# Designing a minibinder for a Vibrio outer membrane barrel

The target is an outer membrane protein beta-barrel domain-containing protein from Vibrio: MLKKTSLFGTLLLATLLPTTASANNFNYNFFEVRTALSPESMGAEFNTYFTENSHLIARIDSRFEGDWDAAGGIGFNGPVNPFADIYGQMLIHSVRGSDDEGNKNDVMMELNIGTRVWLTNQIEGHLRVGRNEDHSIFIGGLRFHSTQQMTISAEARNAGLWGPQISMGVRFQF

The starting binder has 70 residues in three helices: DKKKLKKKMKKKFKKKWKKLFKEIEAALGGDSPALKKILKRILKNIDDFFDAIDDDDDDIFDLLEAMDGV

Folding the sequences together gives this model.
């Protein structure tokens, strides 16, 4: 495993190292707005703790042309070492798309696993993999913690609906 | 009703997570002690989540009902 390393492989391996349990390394109380390209979209997301190791999730994303994705769910989070958390999320999606014959609504279930890792005292690495119904999810990127409350991120994002996108986001942690 | 929904969804959540980790292990070429440890932690967190739900957490029961329909 350690003979073949890259930035993403290093992030994954760091989350798998055993250590003494501690408090979460990251905050799961937040509101985020994001914008993405190819195709253009905007989104917002709200996460709030339910317990120390679980959180509730609400998301909305829109392509502006009648295509949208609204989702809600439950996540489970915890530290795996002093610099990394792992989480898993289950979400139900209500997705609206347009086609030649009019609008269509679909209900989909998402299941994902992700990790958040401190690369420096202000830079977080983030990786998420999973499935949205029959489609694979992959999100990876960096988050800069400008303050304890405000972060800025850049991600490569394929959430299993509109194909791969490049996104940027601002997250307010509370 | 709420007690029955909690029990049903707890089982459903655990089953889905076990299935996902089984698929991940297959994709990686076999058993992984690290993934097994992560799965155990997730399953415990699921137990703790459902134990923490109060009968007047109506928004959570609404979410569980929506997820039950999928």
């Amino acid at each position: 495993m350690l003979k073949k390393t890259s930035l993403f492989g290093t992030l994954l391996l760091a989350t798998l190292l055993p250590t003494t349990a501690s408090a979460n390394n990251f905050n799961y109380n937040f509101f985020e707005v994001r914008t993405a390209l190819s195709p253009e979209s905007m989104g917002a997301e709200f996460n709030t703790y339910f317990t120390e190791n679980s959180h509730l999730i609400a998301r909305i994303d829109s392509r502006f042309e009648g295509d949208w994705d609204a989702a809600g769910g439950i996540g489970f989070n915890g530290p795996v070492n002093p610099f990394a958390d792992i989480y898993g999320q289950m979400l139900i999606h209500s997705v609206r798309g347009s086609d030649d014959e009019g609008n269509k609504n679909d209900v989909m279930m998402e299941l994902n696993i992700g990790t958040r890792v401190w690369l420096t005292n202000q830079i977080e690495g983030h990786l998420r993999v999973g499935r949205n119904e029959d489609h694979s999810i992959f999100i990876g990127g960096l988050r800069f913690h400008s303050t304890q409350q405000m972060t800025i991120s850049a991600e490569a994002r394929n959430a299993g609906l509109w194909g791969p996108q490049i996104s940027m986001g601002v997250r307010f942690q509370f | 009703d709420k007690k029955k929904l909690k029990k049903k969804m707890k089982k459903k959540f655990k089953k889905k997570w076990k299935k996902l980790f089984k698929e991940i292990e297959a994709a990686l070429g076999g058993d992984s002690p690290a993934l097994k440890k992560i799965l155990k932690r997730i399953l415990k967190n699921i137990d703790d989540f459902f134990d923490a739900i109060d009968d007047d957490d109506d928004d959570i029961f609404d979410l569980l009902e929506a997820m039950d329909g999928v």

The site lies mostly on the target's strands, where hydrophobic side chains such as F50, I74, F76, I86, M90, L111 and I113 mingle with glycines such as G73 and G88. Target R131 adds a positive charge.

All structures and binding effects described here are predicted by computer, not measured in a laboratory. Each candidate edits the best binder so far, called the parent.

## 1. K16E

What happens when K16E reverses a charge on helix 1?

Prediction: The candidate is expected to be a stronger binder and becomes the parent. Glutamate rests against target M90 as lysine does, while binder N45 gains a hydrogen bond to the backbone of target N77. An acid may ease repulsion in this lysine-rich helix, though the local contact does not explain the gain.

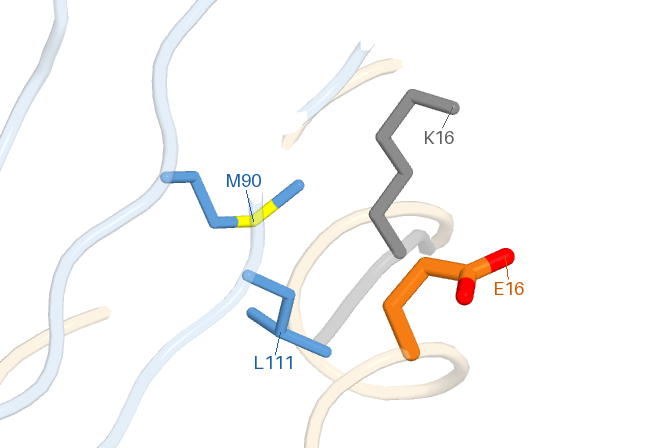
K16E beside target M90 and L111, with the old side chain gray, the new one orange and target residues blue. Each close-up shows one of several predicted models, with close polar atoms joined by dashes; some don't hold up in repeat predictions, and the text doesn't count them.

## 2. L20N/L63Y/A66V/V70T

How does the binder fare with L20N/L63Y/A66V/V70T, spread over helix 1, helix 3 and the tail?

Prediction: It is far less likely to bind, by the model, and the parent stays. In the parent, L20 touches target L111, L63 lies over target G73 and I74, A66 grazes target I92, and V70 meets target I92 and M109. The candidate has no reliable placement. Lost hydrophobic packing or crowding by tyrosine could be responsible, but the edits cannot be separated.

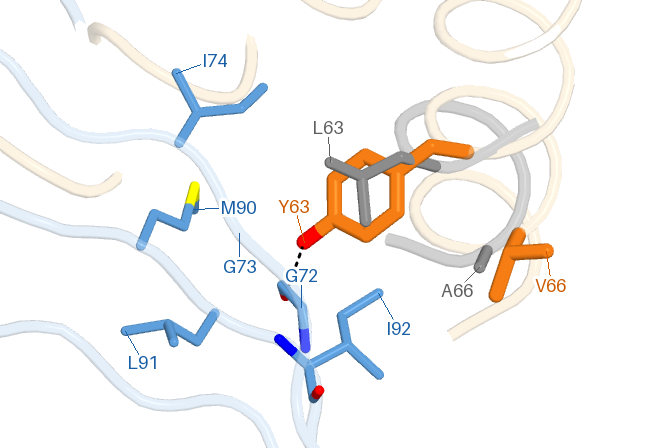
L63Y and A66V near target G73, I74, M90 and I92.

## 3. A52W

What does A52W do at the end of helix 2?

Prediction: Predicted binding is sharply reduced, so alanine is kept. It sits against target F50, whereas the tryptophan version cannot be placed with confidence. The large, rigid ring probably lacks room here.

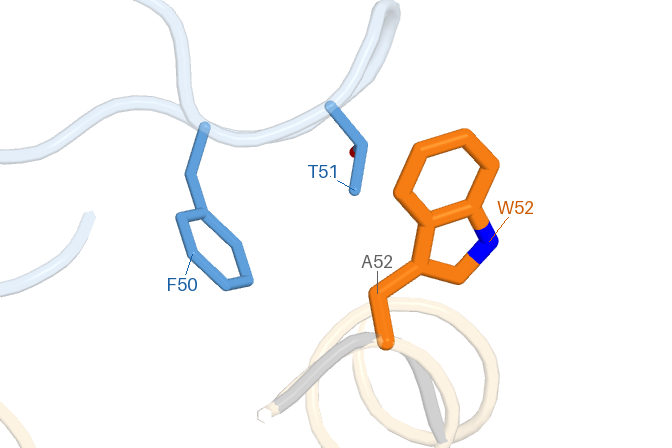
A52W, overlaid on the parent's pose, beside target F50 and T51.

## 4. I38K

What follows when I38K puts a charge into helix 2?

Prediction: The edit is predicted to destabilize the complex severely and is dropped. Both side chains touch target I86, so the contacts alone do not explain the loss. A likely cost is holding a charged amine against a hydrophobic surface, partly away from water.

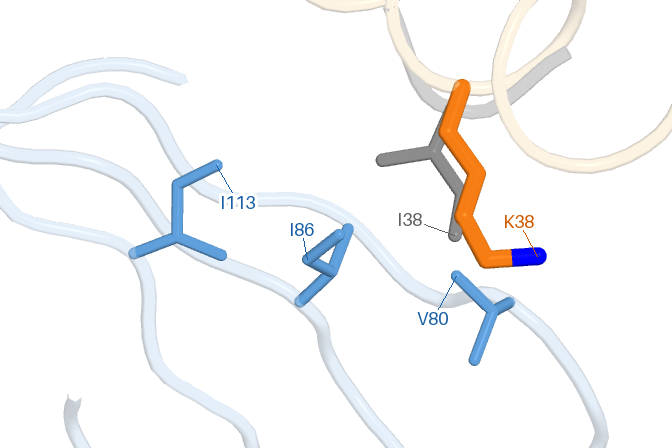
I38K with target V80, I86 and I113.

## 5. E16D

How does E16D, a shorter acid on helix 1, compare?

Prediction: It underperforms in silico, and glutamate stays. Aspartate keeps both the charge and the contact with target M90. Charge alone therefore seems insufficient: glutamate's extra methylene may pack better, and glutamate generally suits helices better.

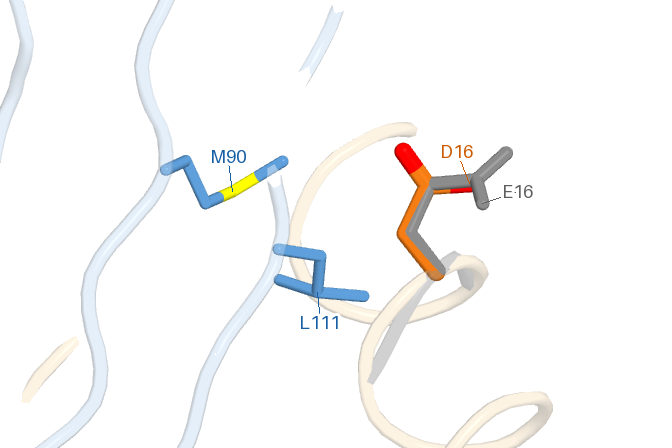
E16D near target M90 and L111, with the parent overlaid on the new pose.

## 6. V70Q

What comes of V70Q at the binder's C-terminus?

Prediction: Predicted binding is improved, and the edit is carried forward. Glutamine retains valine's contacts with target I92 and M109 and also reaches target V107. Its length may be the advantage, with the chain end perhaps letting the amide stay in water.

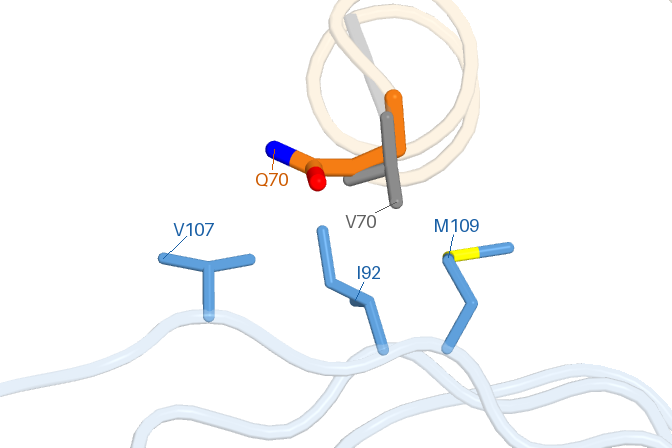
V70Q against target I92, V107 and M109.

## 7. R41I

What is the effect of R41I, which removes a charge from helix 2?

Prediction: This candidate is more likely to bind, by the model, and becomes the parent. Arginine's hydrogen bond to the backbone of target P79 gives way to isoleucine packing against target I86. Binder W17 gains a hydrogen bond to the backbone of target N112 and binder I42 meets target I113, while binder A52 and Q70 ease away from target F50 and I92, respectively. Hydrophobic packing appears to suit this patch better than a charged donor.

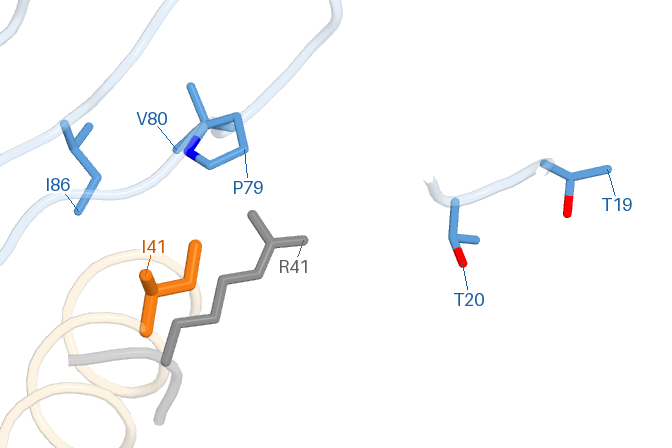
R41I with target P79, V80 and I86.

## 8. L20W/I46Y/A52N/I60G

What does L20W/I46Y/A52N/I60G do across the three helices?

Prediction: A much weaker binder is expected, and none of the edits is kept. The parent's L20 contacts target L111, its I46 target F76 and its I60 target F50, while its A52 brushes target F50 and T51. No dependable complex emerges for the candidate. Larger rings may crowd the interface and glycine may loosen helix 3, but no single cause is isolated.

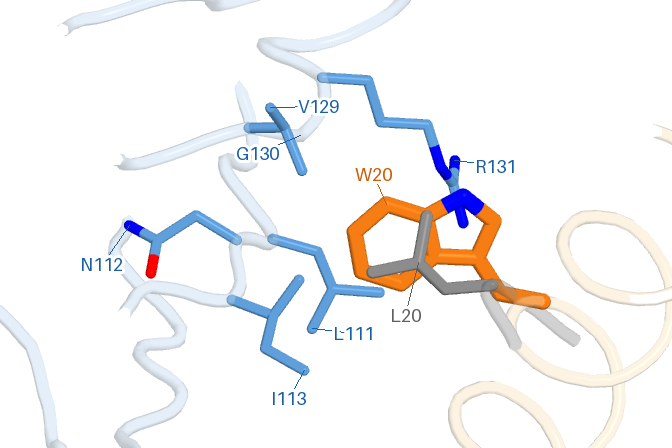
L20W, overlaid on the parent's pose, near target L111, I113, G130 and R131.

## 9. E16R

How does helix 1 respond when E16R introduces a long, positive side chain?

Prediction: Predicted binding is reduced, so the parent stands. Glutamate now touches target M90 and L111, but arginine keeps only M90. Binder M67 and Q70 gain contacts with target G73 and I92, respectively, without offsetting the change. Since glutamate also beats lysine, positive charge seems unfavorable here, perhaps because of the binder's lysines or target R131.

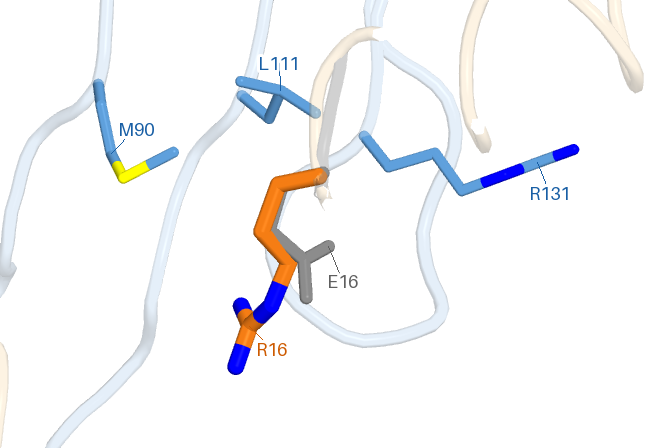
E16R with target M90, L111 and R131.

## 10. W17F/I38G/I60V/M67F

What happens when W17F/I38G/I60V/M67F reshapes side chains on all three helices?

Prediction: The combination outperforms in silico and becomes the parent. Binder F17 keeps tryptophan's contacts with target F76, G88, Q89 and L111 and adds I113, but gives up M90 and the hydrogen bond to N112. Binder F67 keeps methionine's contacts with target M90, L91 and M109, trading I92 for G73. Binder G38 hardly reaches target I86, and binder V60 still meets target F50.

Elsewhere, binder L20, F21 and I24 gain packing, while I42 and N45 lose some. Flat phenyl rings may fit the hollows over target glycines, though the credit belongs to the whole set.

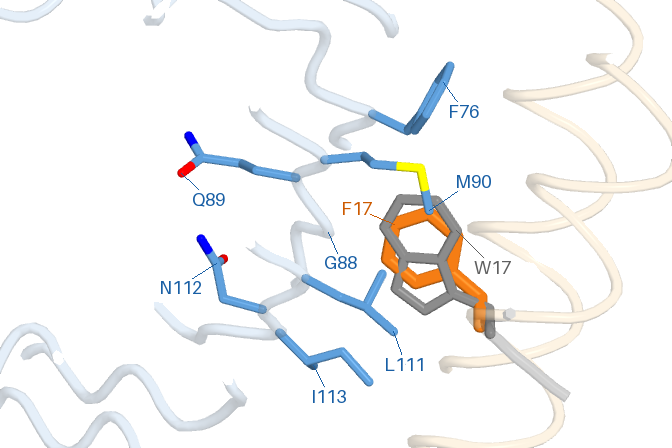
W17F among target F76, G88, M90, L111, N112 and I113.

## 11. K12I/G38Y/N45H/A52Q

How does K12I/G38Y/N45H/A52Q play out on helices 1 and 2?

Prediction: Predicted binding is about unchanged, and the parent is retained. Binder Y38 covers target V80 and I86, but binder K37 and F21 lose their respective contacts there. Binder H45 keeps asparagine's contact with target N53 without its hydrogen bond to N77. Binder Q52 settles against target T51, and I12 has no lasting contact where lysine skims target M109. Gains and losses may cancel.

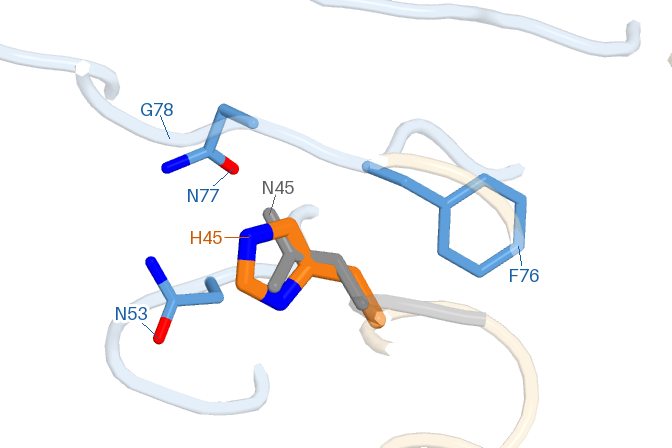
N45H beside target N53, F76, N77 and G78.

## 12. L20Q/E23D/F49H/L63Q

What results from L20Q/E23D/F49H/L63Q, which makes each helix more polar?

Prediction: The candidate underperforms by a wide margin in silico and is set aside. In the parent, L20 lies against target L111, N112, I113 and G130, and E23 forms a salt bridge with target R131. Binder F49 meets target F50, S54, I74 and F76, and binder L63 covers target G73 and I74. The edited binder shifts, and none of the new residues holds a stable contact. Losing so much hydrophobic surface is a plausible cause, though the shorter acid may contribute.

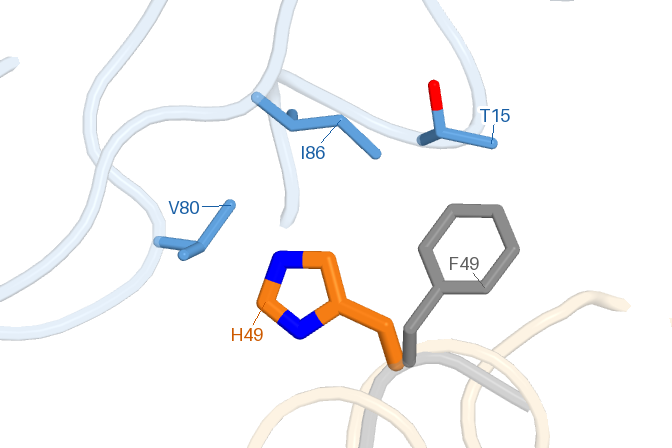
F49H with target T15, V80 and I86, with the parent overlaid on the new pose.

## 13. L20Y

What does L20Y, an aromatic edit on helix 1, bring?

Prediction: The candidate is about as likely to bind, by the model, so leucine remains. Tyrosine keeps target L111, I113 and G130, swaps N112 for V129, and hydrogen bonds to the G130 backbone. Binder F17 gains target M90, but binder E23 loses its salt bridge, and binder E16 and F21 lose packing. The new interactions seem merely to replace the old.

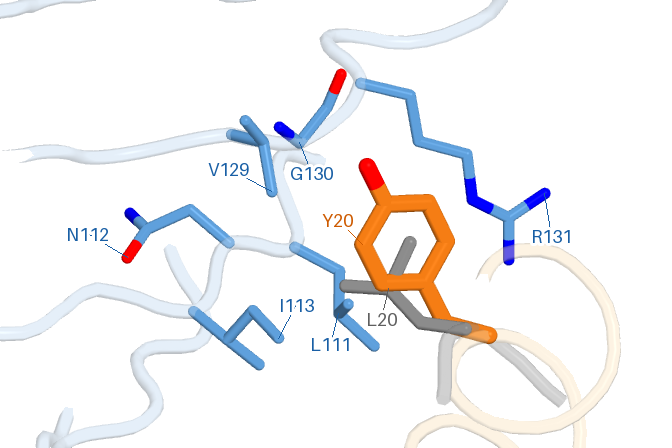
L20Y among target L111, I113, V129, G130 and R131.

## 14. F13V

What happens when F13V takes a ring off helix 1?

Prediction: The two designs perform about equally in silico, and the parent stays. Phenylalanine spans target I74, F76 and M90, while valine reaches only F76. Binder F67 picks up target I74 as binder L63 loses it. The ring at position 13 appears dispensable in this setting.

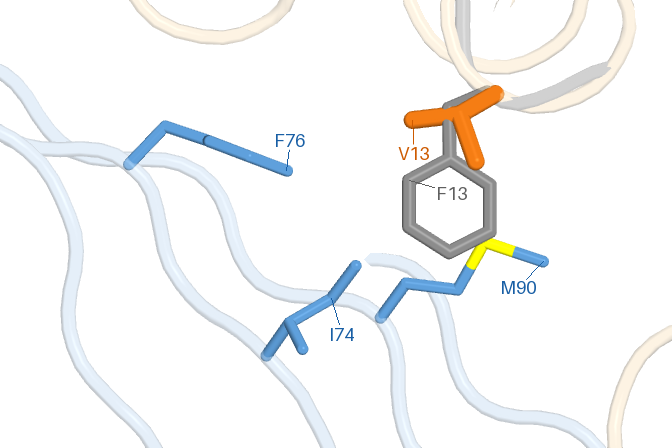
F13V facing target I74, F76 and M90.

## 15. I53M

How does I53M affect the loop after helix 2?

Prediction: Little change in binding is expected, and the edit is not adopted. Methionine leans on target F50 just as isoleucine does, suggesting that this contact needs no precise shape.

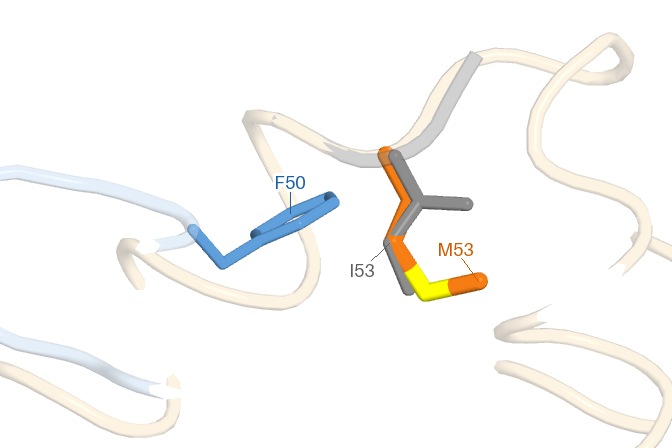
I53M next to target F50.

## 16. K12E/F17I/A52F/I53T

What comes of K12E/F17I/A52F/I53T, on helices 1 and 2 and the following loop?

Prediction: The set is predicted to destabilize the complex greatly, leaving the parent in place. The parent's F17 lies across target F76, G88, Q89, L111 and I113, its I53 meets target F50, and its K12 and A52 make only glancing contact. The candidate's position is too uncertain to assign contacts. Losing the ring at 17 may matter, as may adding one at 52, which echoes A52W.

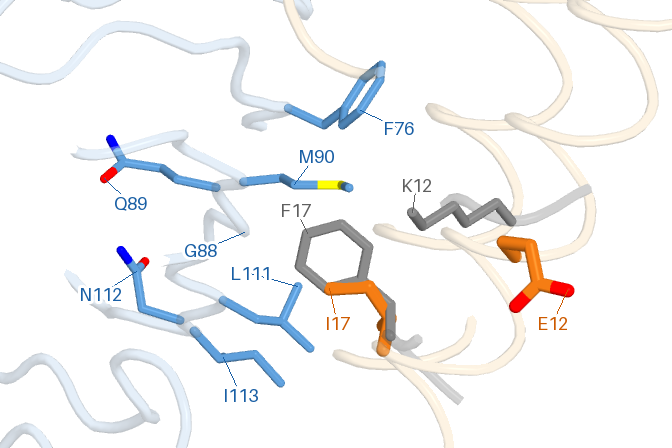
F17I and K12E with target F76, G88, M90, L111 and I113.

## 17. I41L

Does I41L, which moves a side-chain branch on helix 2, make a difference?

Prediction: The predicted stability of the complex is much the same, so isoleucine stays. Leucine lies against target G78 instead of V80 and I86, and binder K37 loses its packing with target V80. Either aliphatic residue seems able to find a seat here.

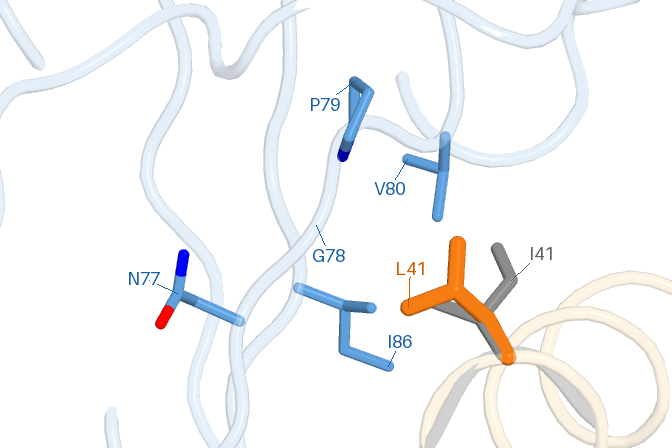
I41L near target G78, V80 and I86, with the parent overlaid on the new pose.

## 18. I53T

What does the loop edit I53T do by itself?

Prediction: Predicted binding is essentially unchanged, and the parent is kept. Threonine only grazes target F50, where isoleucine packs, and binder L63 gains target G72. This tolerance suggests that candidate 16's loss arises from its other edits or their combination.

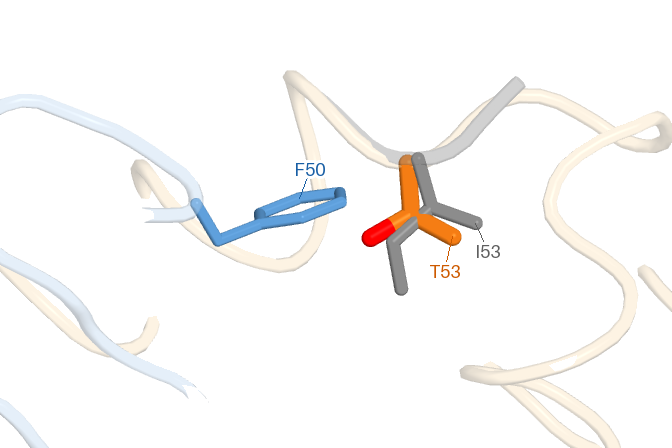
I53T beside target F50.

## The resulting design

The best design is candidate 10, which carries K16E/W17F/I38G/R41I/I60V/M67F/V70Q. It is expected to be a far stronger binder than the start, and its interface is modelled with confidence.

Its sequence is: DKKKLKKKMKKKFKKEFKKLFKEIEAALGGDSPALKKGLKIILKNIDDFFDAIDDDDDDVFDLLEAFDGQ

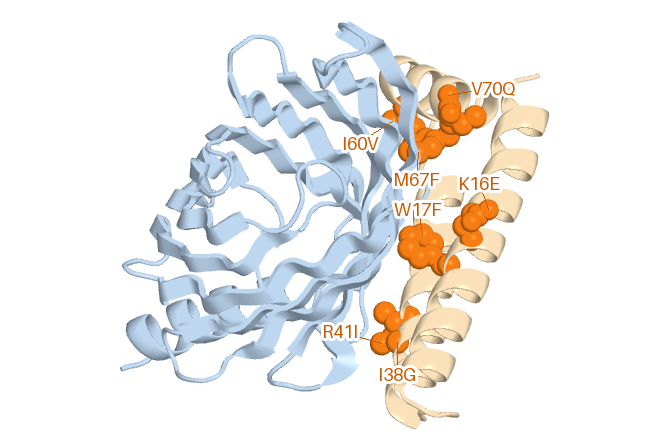
The whole final complex, with the target pale blue, the binder pale orange and side chains that differ from the start as orange spheres.

## What does this target want from a binder?

The predictions favor a broad hydrophobic face laid across the strands. Binder F17 and F67 set rings over target G88 and G73, binder F49 bridges target F50, I74 and F76, and leucines at binder positions 20 and 63 extend the packing. Most of this evidence comes from combined edits. Single edits support isoleucine or leucine at 41 and allow tyrosine at 20, valine at 13, and methionine or threonine at 53.

Around that face, the predictions favor glutamate at binder position 16 and glutamine at 70. The best design also pairs E23 with target R131 and uses K37 and N45 to hydrogen bond to the target backbone.

They disfavor lysine at binder position 38, tryptophan at 52, and aspartate or a positive charge at 16, as well as making several central hydrophobic residues polar at once.